The target was a histidine-containing phosphotransfer protein from flowering plants, and the starting design was an 84-residue helical minibinder.

Target sequence: MKKSLFDQGYLDEQFYQLEELQDEVSPNFVEEVVTLFFRDSTRLVTNIDQALEKRPQDFRKLDACMHQLKVSASSIGAAKMKNECTSFKEFCGKESLEGCIRSFQKLKKEHSTLRTKLENYFQLLRQVGPVEKAVRSGK

Starting design: NKWIKRLEKILDYFERNIDKKSPEDVIDILLFFFGLPIKRRIDDPELKEFIEELIKVLENSKVGREEIKKLLEEMREWLKKRKQ

Predicted complex (target, then binder):
């Protein structure tokens, strides 16, 4: 049923650590954290997009903004995004604007893809749990 | 109040993992998780103030692994006092 986001490299073991924080007191914690991640990461992506348009280029600012995004991706186990953030930061160190732009386009695609996959994952989790309980209780 | 229990679990995570990551990565991940209650606009002024002070210490460029361990101990002691 569940596509293995881990086997496809979208998530790493840090995501399992995030799931360990969820319990009966905080039953939606992982989904809440991921939702906040996408809200914050969308803002960071917009800021980097705007910073890439400015001249002269400020590669130190680009690196600092991308560092914040890398930290967020690492914290939820978004492995593909983290890897692309690392690539972008390498191009910042080389002062390669063309490399930064190509890496950022790839990052935006990974960000959008991950959002869709995690939304589907949480939707499936809600369907399996509520549907099975509702059938048993006559809902 | 559920943030007290979540913060205790976050401490448990770091106690298991602090030596498996660089101090810089640990600081970055700590800042993310400790920032969550602030981003969720917790209605607990004492906890908010404590977290904001912790964040200031973590953002100091000279915080190393031993200082991080001391901060985690201080946070656990603070949480124990809140329960009592």

All structures and changes in binding described here come from a computational model that evaluates predicted interfaces, and none was measured.

The binder sat on a mostly helical surface, using its first two helices. On helix 1, W3 and R6 lay against target F29, K9 and I10 against L21, and Y13 against Q17. Y13 also hydrogen-bonded to target Q14, and R6 to S26. On helix 2, F32 nestled among target V33, S72, S75 and I76, F33 covered L18 and L21, and D28 hydrogen-bonded to H67. Salt bridges joined binder K5 and K9 to target D23, R6 and R40 to E32, R16 to E20, and K39 to D40. This design was the initial baseline, and every replacement was made in the binder.

The first variant combined R6->G, I10->V, K21->T and I29->R, and came out behind in the prediction. R6 had engaged target S26, F29 and E32, and I10 had touched L21, while K21 and I29 only grazed Q14 and S75. The model could not place this variant reliably, and no single replacement can be blamed.

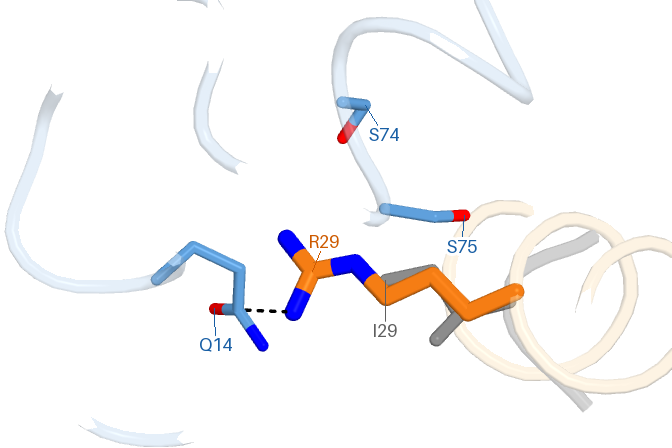
I29->R is shown with target Q14, S74 and S75; in the close-ups the old side chain is gray, the new one orange and target residues blue. These views use one predicted model apiece and draw its polar contacts as dashes; some don't hold up in repeat predictions, and the text doesn't count them.

With K9->R, predicted binding was essentially unchanged. Arginine preserved the packing on target L21 and the salt bridge to D23, and added a hydrogen bond to the E20 backbone. Either long, positive side chain seemed to suit this spot, and the baseline kept lysine.

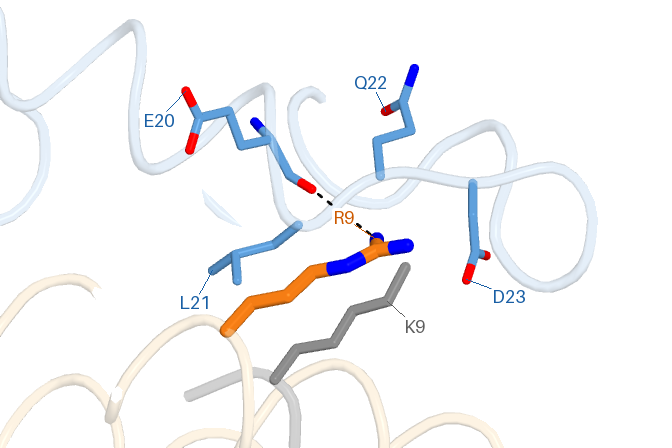
K9->R is shown with target E20, L21, Q22 and D23.

L36->A, on helix 2, reduced predicted binding. The binder's leucine had only brushed target F29, V33 and L36, yet with alanine there was no dependable pose. Its bulk may have filled space beside that hydrophobic patch or supported the binder's own helix.

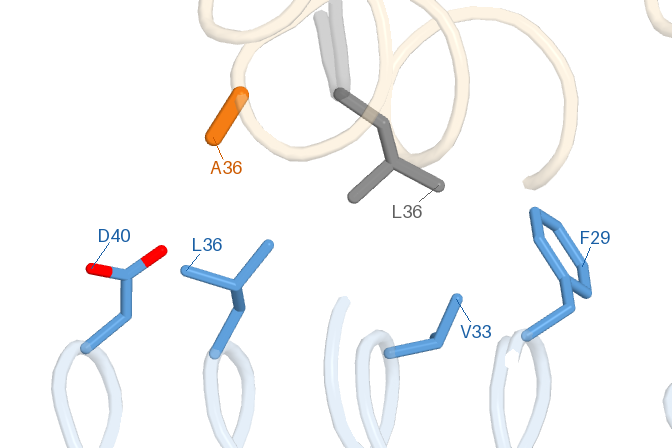
Binder L36->A is shown with target F29, V33, L36 and D40.

R6->E, on helix 1, came out ahead in the prediction and became the baseline. Glutamate still lay against target F29 but gave up the hydrogen bond to S26 and the salt bridge to E32, and binder W3 lost its hold on F29. These losses do not explain the gain, though they suggest that the arginine's polar contacts were dispensable.

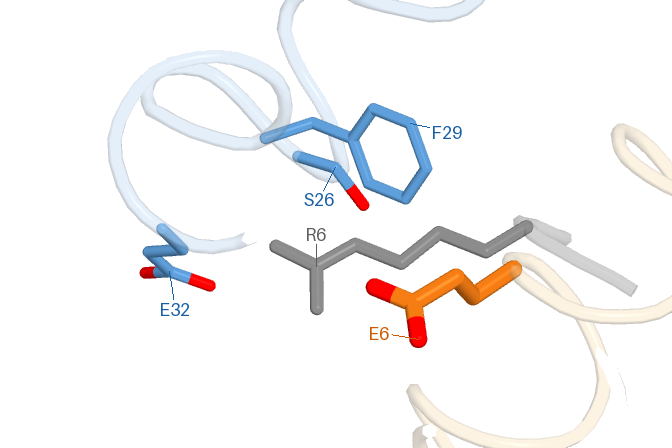
R6->E is shown with target S26, F29 and E32.

Predicted binding was sharply reduced by K39->H. The lysine, on helix 2, had formed a salt bridge with target D40, which a shorter, mostly neutral histidine would struggle to maintain. That may have mattered in this baseline, but the variant's pose was too uncertain to establish a cause.

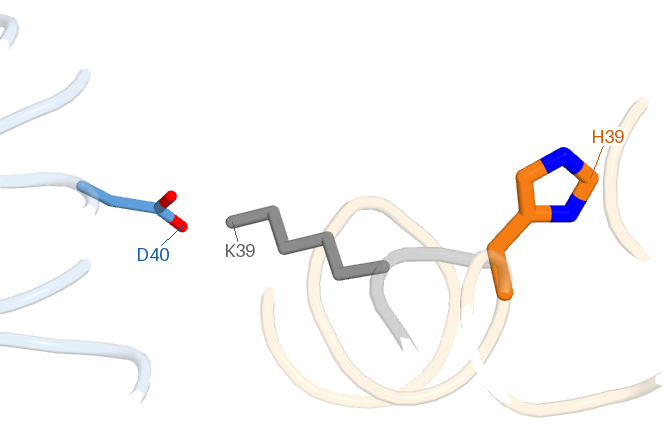
K39->H, laid onto the earlier design's pose, is shown with target D40.

The W3->R variant fell behind in the prediction. Neither side chain made steady contact with the target, but binder E6 lost its packing on F29. The effect was probably indirect, perhaps through the way the start of helix 1 was held.

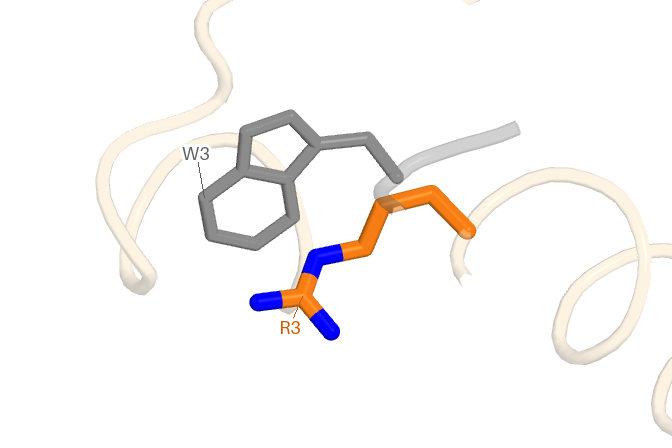
W3->R is shown, with no target residue close enough to draw.

For Y13->L, predicted binding was greatly reduced. In the baseline, this helix 1 tyrosine rested on target Q17 and hydrogen-bonded to both Q14 and Q17. Leucine yielded no trustworthy pose. Its short, branched shape may have fitted poorly against the glutamines, and the result did not show that the hydrogen bonds themselves were required.

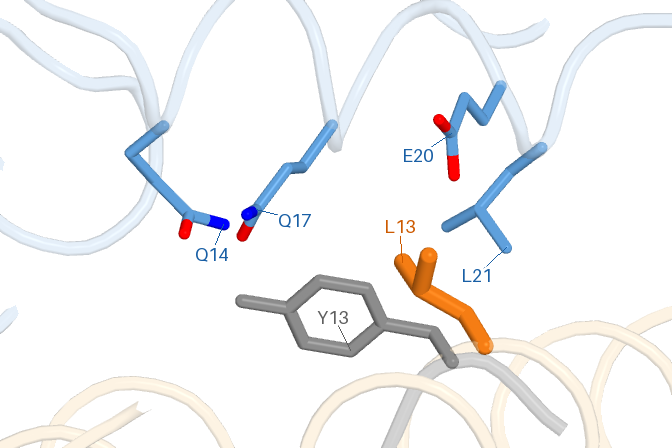
Y13->L is shown with target Q14, Q17, E20 and L21.

Made together, E6->D, R16->Y, N17->F and L36->I came out far behind in the prediction. Binder E6 had packed on target F29, R16 had skimmed E20, N17 had hydrogen-bonded to Q17, and L36 had met V33. The variant put two aromatic rings beside polar target residues and reshaped two packing side chains, but with no settled pose their effects could not be separated.

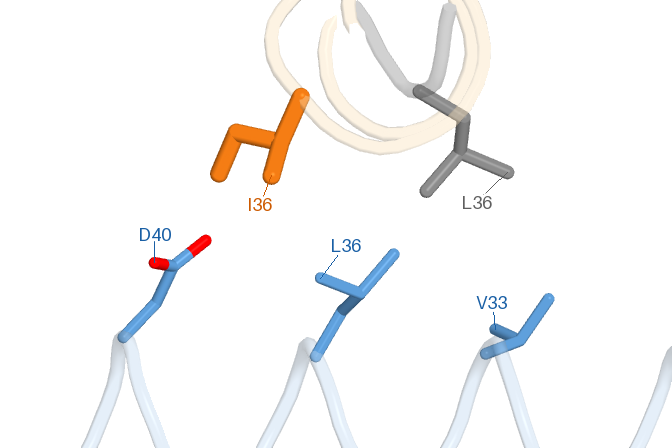
Binder L36->I, laid onto the earlier design's pose, is shown with target V33, L36 and D40.

L36->F also left predicted binding much reduced. The binder's leucine had packed against target V33, and the phenylalanine variant could not be positioned with confidence. Since alanine had also lost ground, the site appeared to need a particular size and shape, with a rigid ring perhaps too bulky.

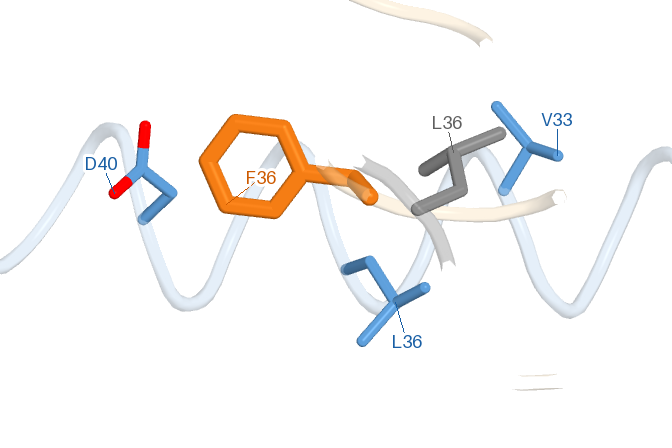
Binder L36->F is shown with target V33, L36 and D40.

L36->K, at the same position, finished far behind in the prediction. Although target D40 lay nearby, no credible pose emerged. Placing a charge where leucine had covered target V33 was plausibly costly, and all three single replacements pointed to a medium-sized hydrophobic side chain here.

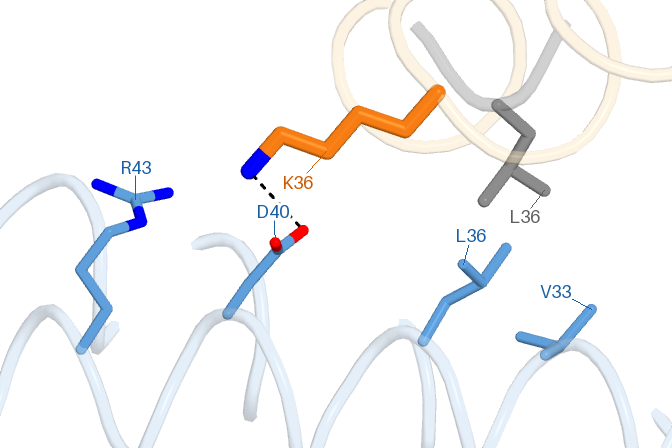
Binder L36->K is shown with target V33, L36, D40 and R43.

K21->R, in the loop between helices 1 and 2, greatly reduced predicted binding. The lysine had made only glancing contact with target Q14, and arginine kept the charge, yet the binder's placement became uncertain. So slight a contact does not account for so large a loss.

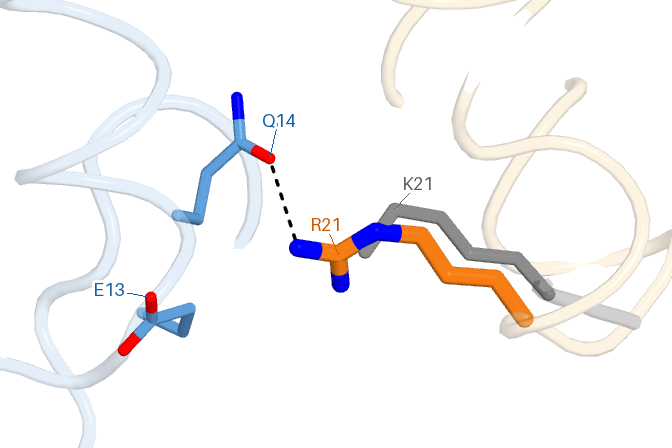
K21->R is shown with target E13 and Q14.

K56->F left predicted binding about the same, and was not kept. This helix 3 position had no lasting contact with the target as either residue, so the added ring apparently had nothing there to pack against.

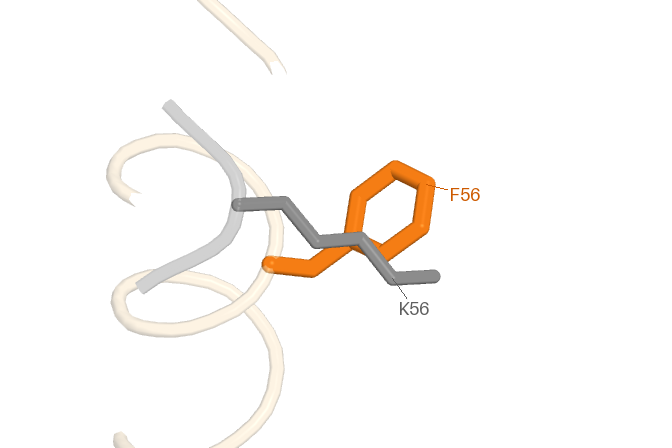
K56->F is shown, with no target residue within drawing range.

With Y13->M, predicted binding improved, and this variant became the baseline. Methionine dropped the hydrogen bonds to target Q14 and Q17 but continued to pack on Q17. Elsewhere, binder K5 gained a salt bridge to D23, F33 reached S75, and R40 reached F29. A flexible, unbranched side chain may have let the helices settle in a way that leucine could not, making fit more important here than hydrogen bonding.

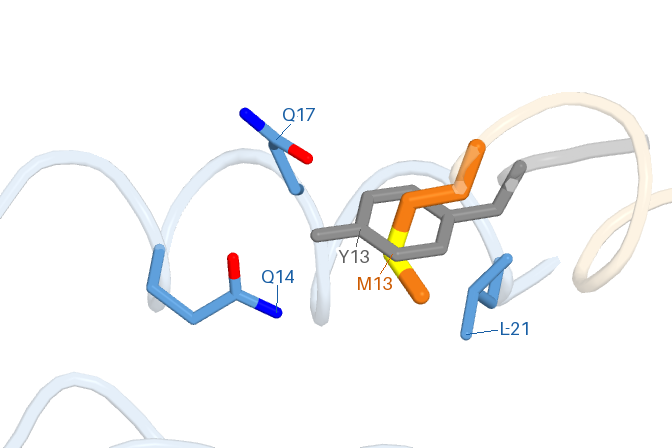
Y13->M is shown with target Q14, Q17 and L21.

The combination of K2->L, K5->N, I10->V and F32->I came out far behind in the prediction. Binder K2 and K5 had lain against target V25, K5 had paired with D23, I10 had touched L21, and F32 had spanned V33, S72, S75 and I76. No reliable pose remained. Losing the broad phenylalanine ring was one plausible cause, but it was not tested alone.

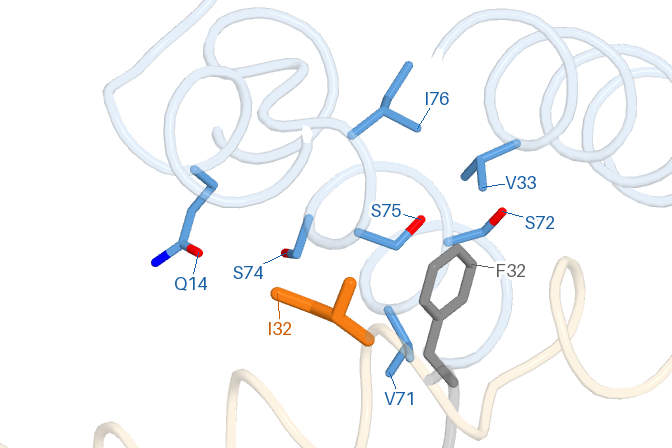
F32->I is shown with target Q14, V33, V71, S72, S74, S75 and I76.

K5->Y, I27->A, F33->M and R41->G together came out ahead in the prediction, and all four entered the baseline. Tyrosine traded the lysine's salt bridge with target D23 for a hydrogen bond, and lay across both D23 and V25. M33 only skimmed target Q14, L18, L21 and S75, whereas phenylalanine had packed on the latter three. Binder positions 27 and 41 stayed clear of the target.

Binder K2 and E6 also gained contacts with target S26, while D28 lost its bond to H67, F32 left I76, and R40 left F29. A closer fit of helix 1 along the target's D23–S26 loop may have outweighed those losses, though no one replacement can take the credit.

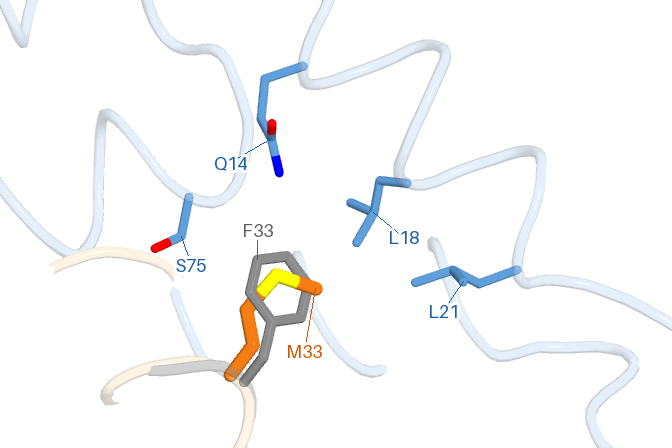
F33->M is shown with target Q14, L18, L21 and S75.

K39->H was tried again on this baseline, and predicted binding was essentially unchanged. Histidine lost the salt bridge to target D40 but kept the packing on target L36 and a backbone hydrogen bond with R39. Binder D28 regained H67 and M33 packed on S75, while D25 lost its salt bridge to K82. Lysine stayed, but the contrast with the earlier large loss suggested that its importance depended on the rest of the interface.

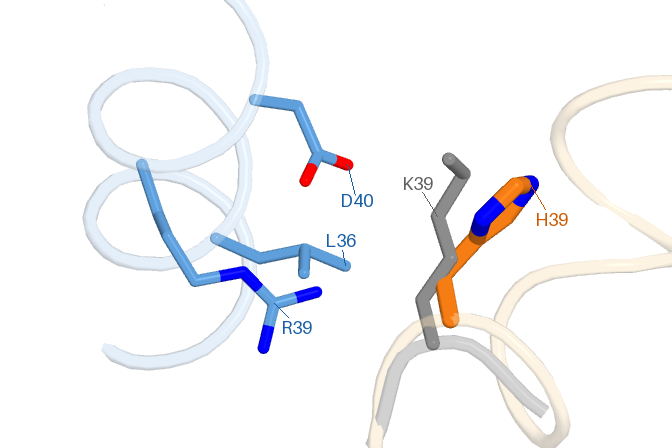
K39->H is shown with target L36, R39 and D40.

A variant carrying K2->E, D25->Q, F32->P and M33->E had greatly reduced predicted binding. Binder K2 had rested on target V25 and S26, D25 had paired with K82, F32 had covered V71, S72 and S75, and M33 had sat near L18 and L21. The pose became unreliable. Proline could have distorted helix 2, and glutamate would suit the target's leucines poorly, but neither effect was isolated.

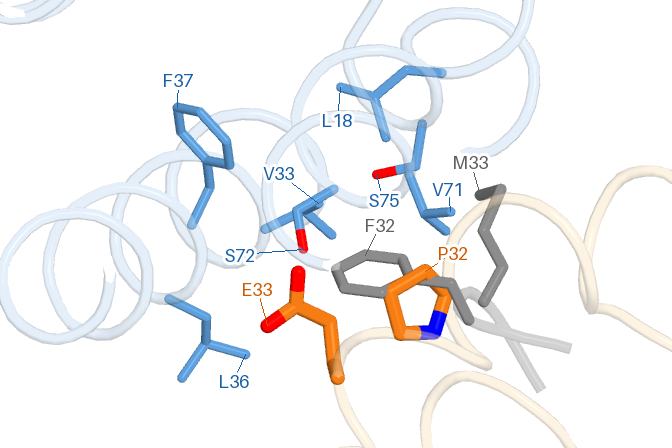
F32->P and M33->E are shown with target L18, V33, L36, F37, V71, S72 and S75.

Predicted binding held level with K83->M, which was not adopted. The position, on helix 4, was away from the interface before and after. Binder K39 lost its packing on target L36, with no evident cost.

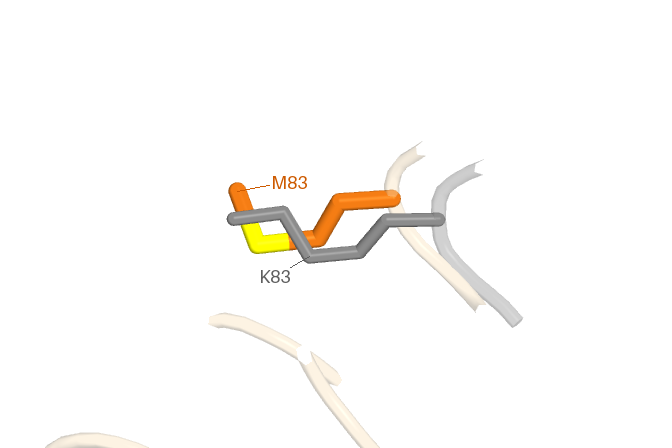
K83->M is shown, with no target residue near enough to include.

K9->A came out behind in the prediction. Lysine had packed on target L21, hydrogen-bonded to its backbone and formed a salt bridge with D23, whereas alanine only brushed L21, E24 and V25. Binder E6 picked up V25, but K2 lost S26 and Y5 lost D23. Given that arginine had been tolerated, reach and positive charge probably helped anchor this stretch of helix 1.

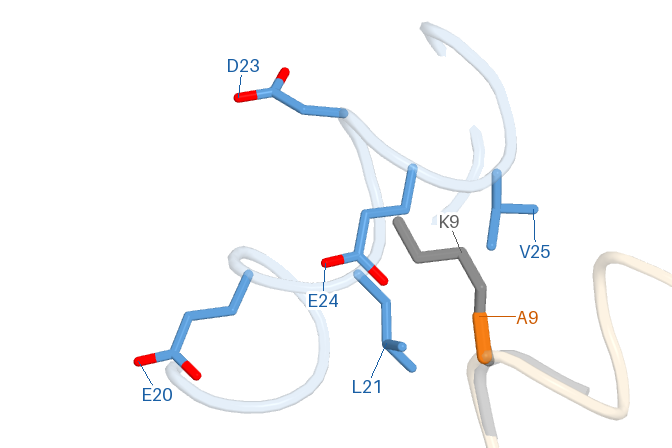
K9->A is shown with target E20, L21, D23, E24 and V25.

The best design overall carried K5->Y, R6->E, Y13->M, I27->A, F33->M and R41->G. It came out far ahead of the start in the prediction, with a confidently modelled interface.

Final design: NKWIYELEKILDMFERNIDKKSPEDVADILLFMFGLPIKRGIDDPELKEFIEELIKVLENSKVGREEIKKLLEEMREWLKKRKQ

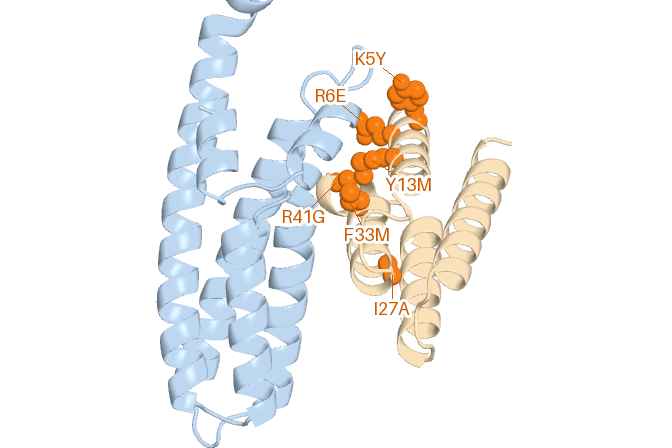
The whole final complex is shown with the target pale blue, the binder pale orange and the side chains that differ from the start as orange spheres.

For this target, the predictions favored a binder whose helix 1 follows the surface from Q17 to F29. They preferred lysine or arginine at binder position 9, beside target L21 and D23, glutamate over arginine at 6, against S26 and F29, and flexible methionine at 13, against Q17 and L21. Tyrosine at 5 fitted over target D23 and V25, though it was only tested in combination.

On helix 2, the favored design kept F32 against target V71, S72 and S75, I29 against S74 and S75, and leucine at 36. Around these, binder R16, D25, K39 and R40 paired with target E20, K82, D40 and E32, respectively, and K21 hydrogen-bonded to Q14 and Q17. An individual salt bridge was not always needed.

The predictions argued against alanine at binder position 9, leucine at 13, arginine at 3 or 21, and alanine, phenylalanine or lysine at 36. Both variants that replaced F32 also lost heavily, each alongside other changes, while hydrophobic replacements at the remote positions 56 and 83 brought no predicted benefit.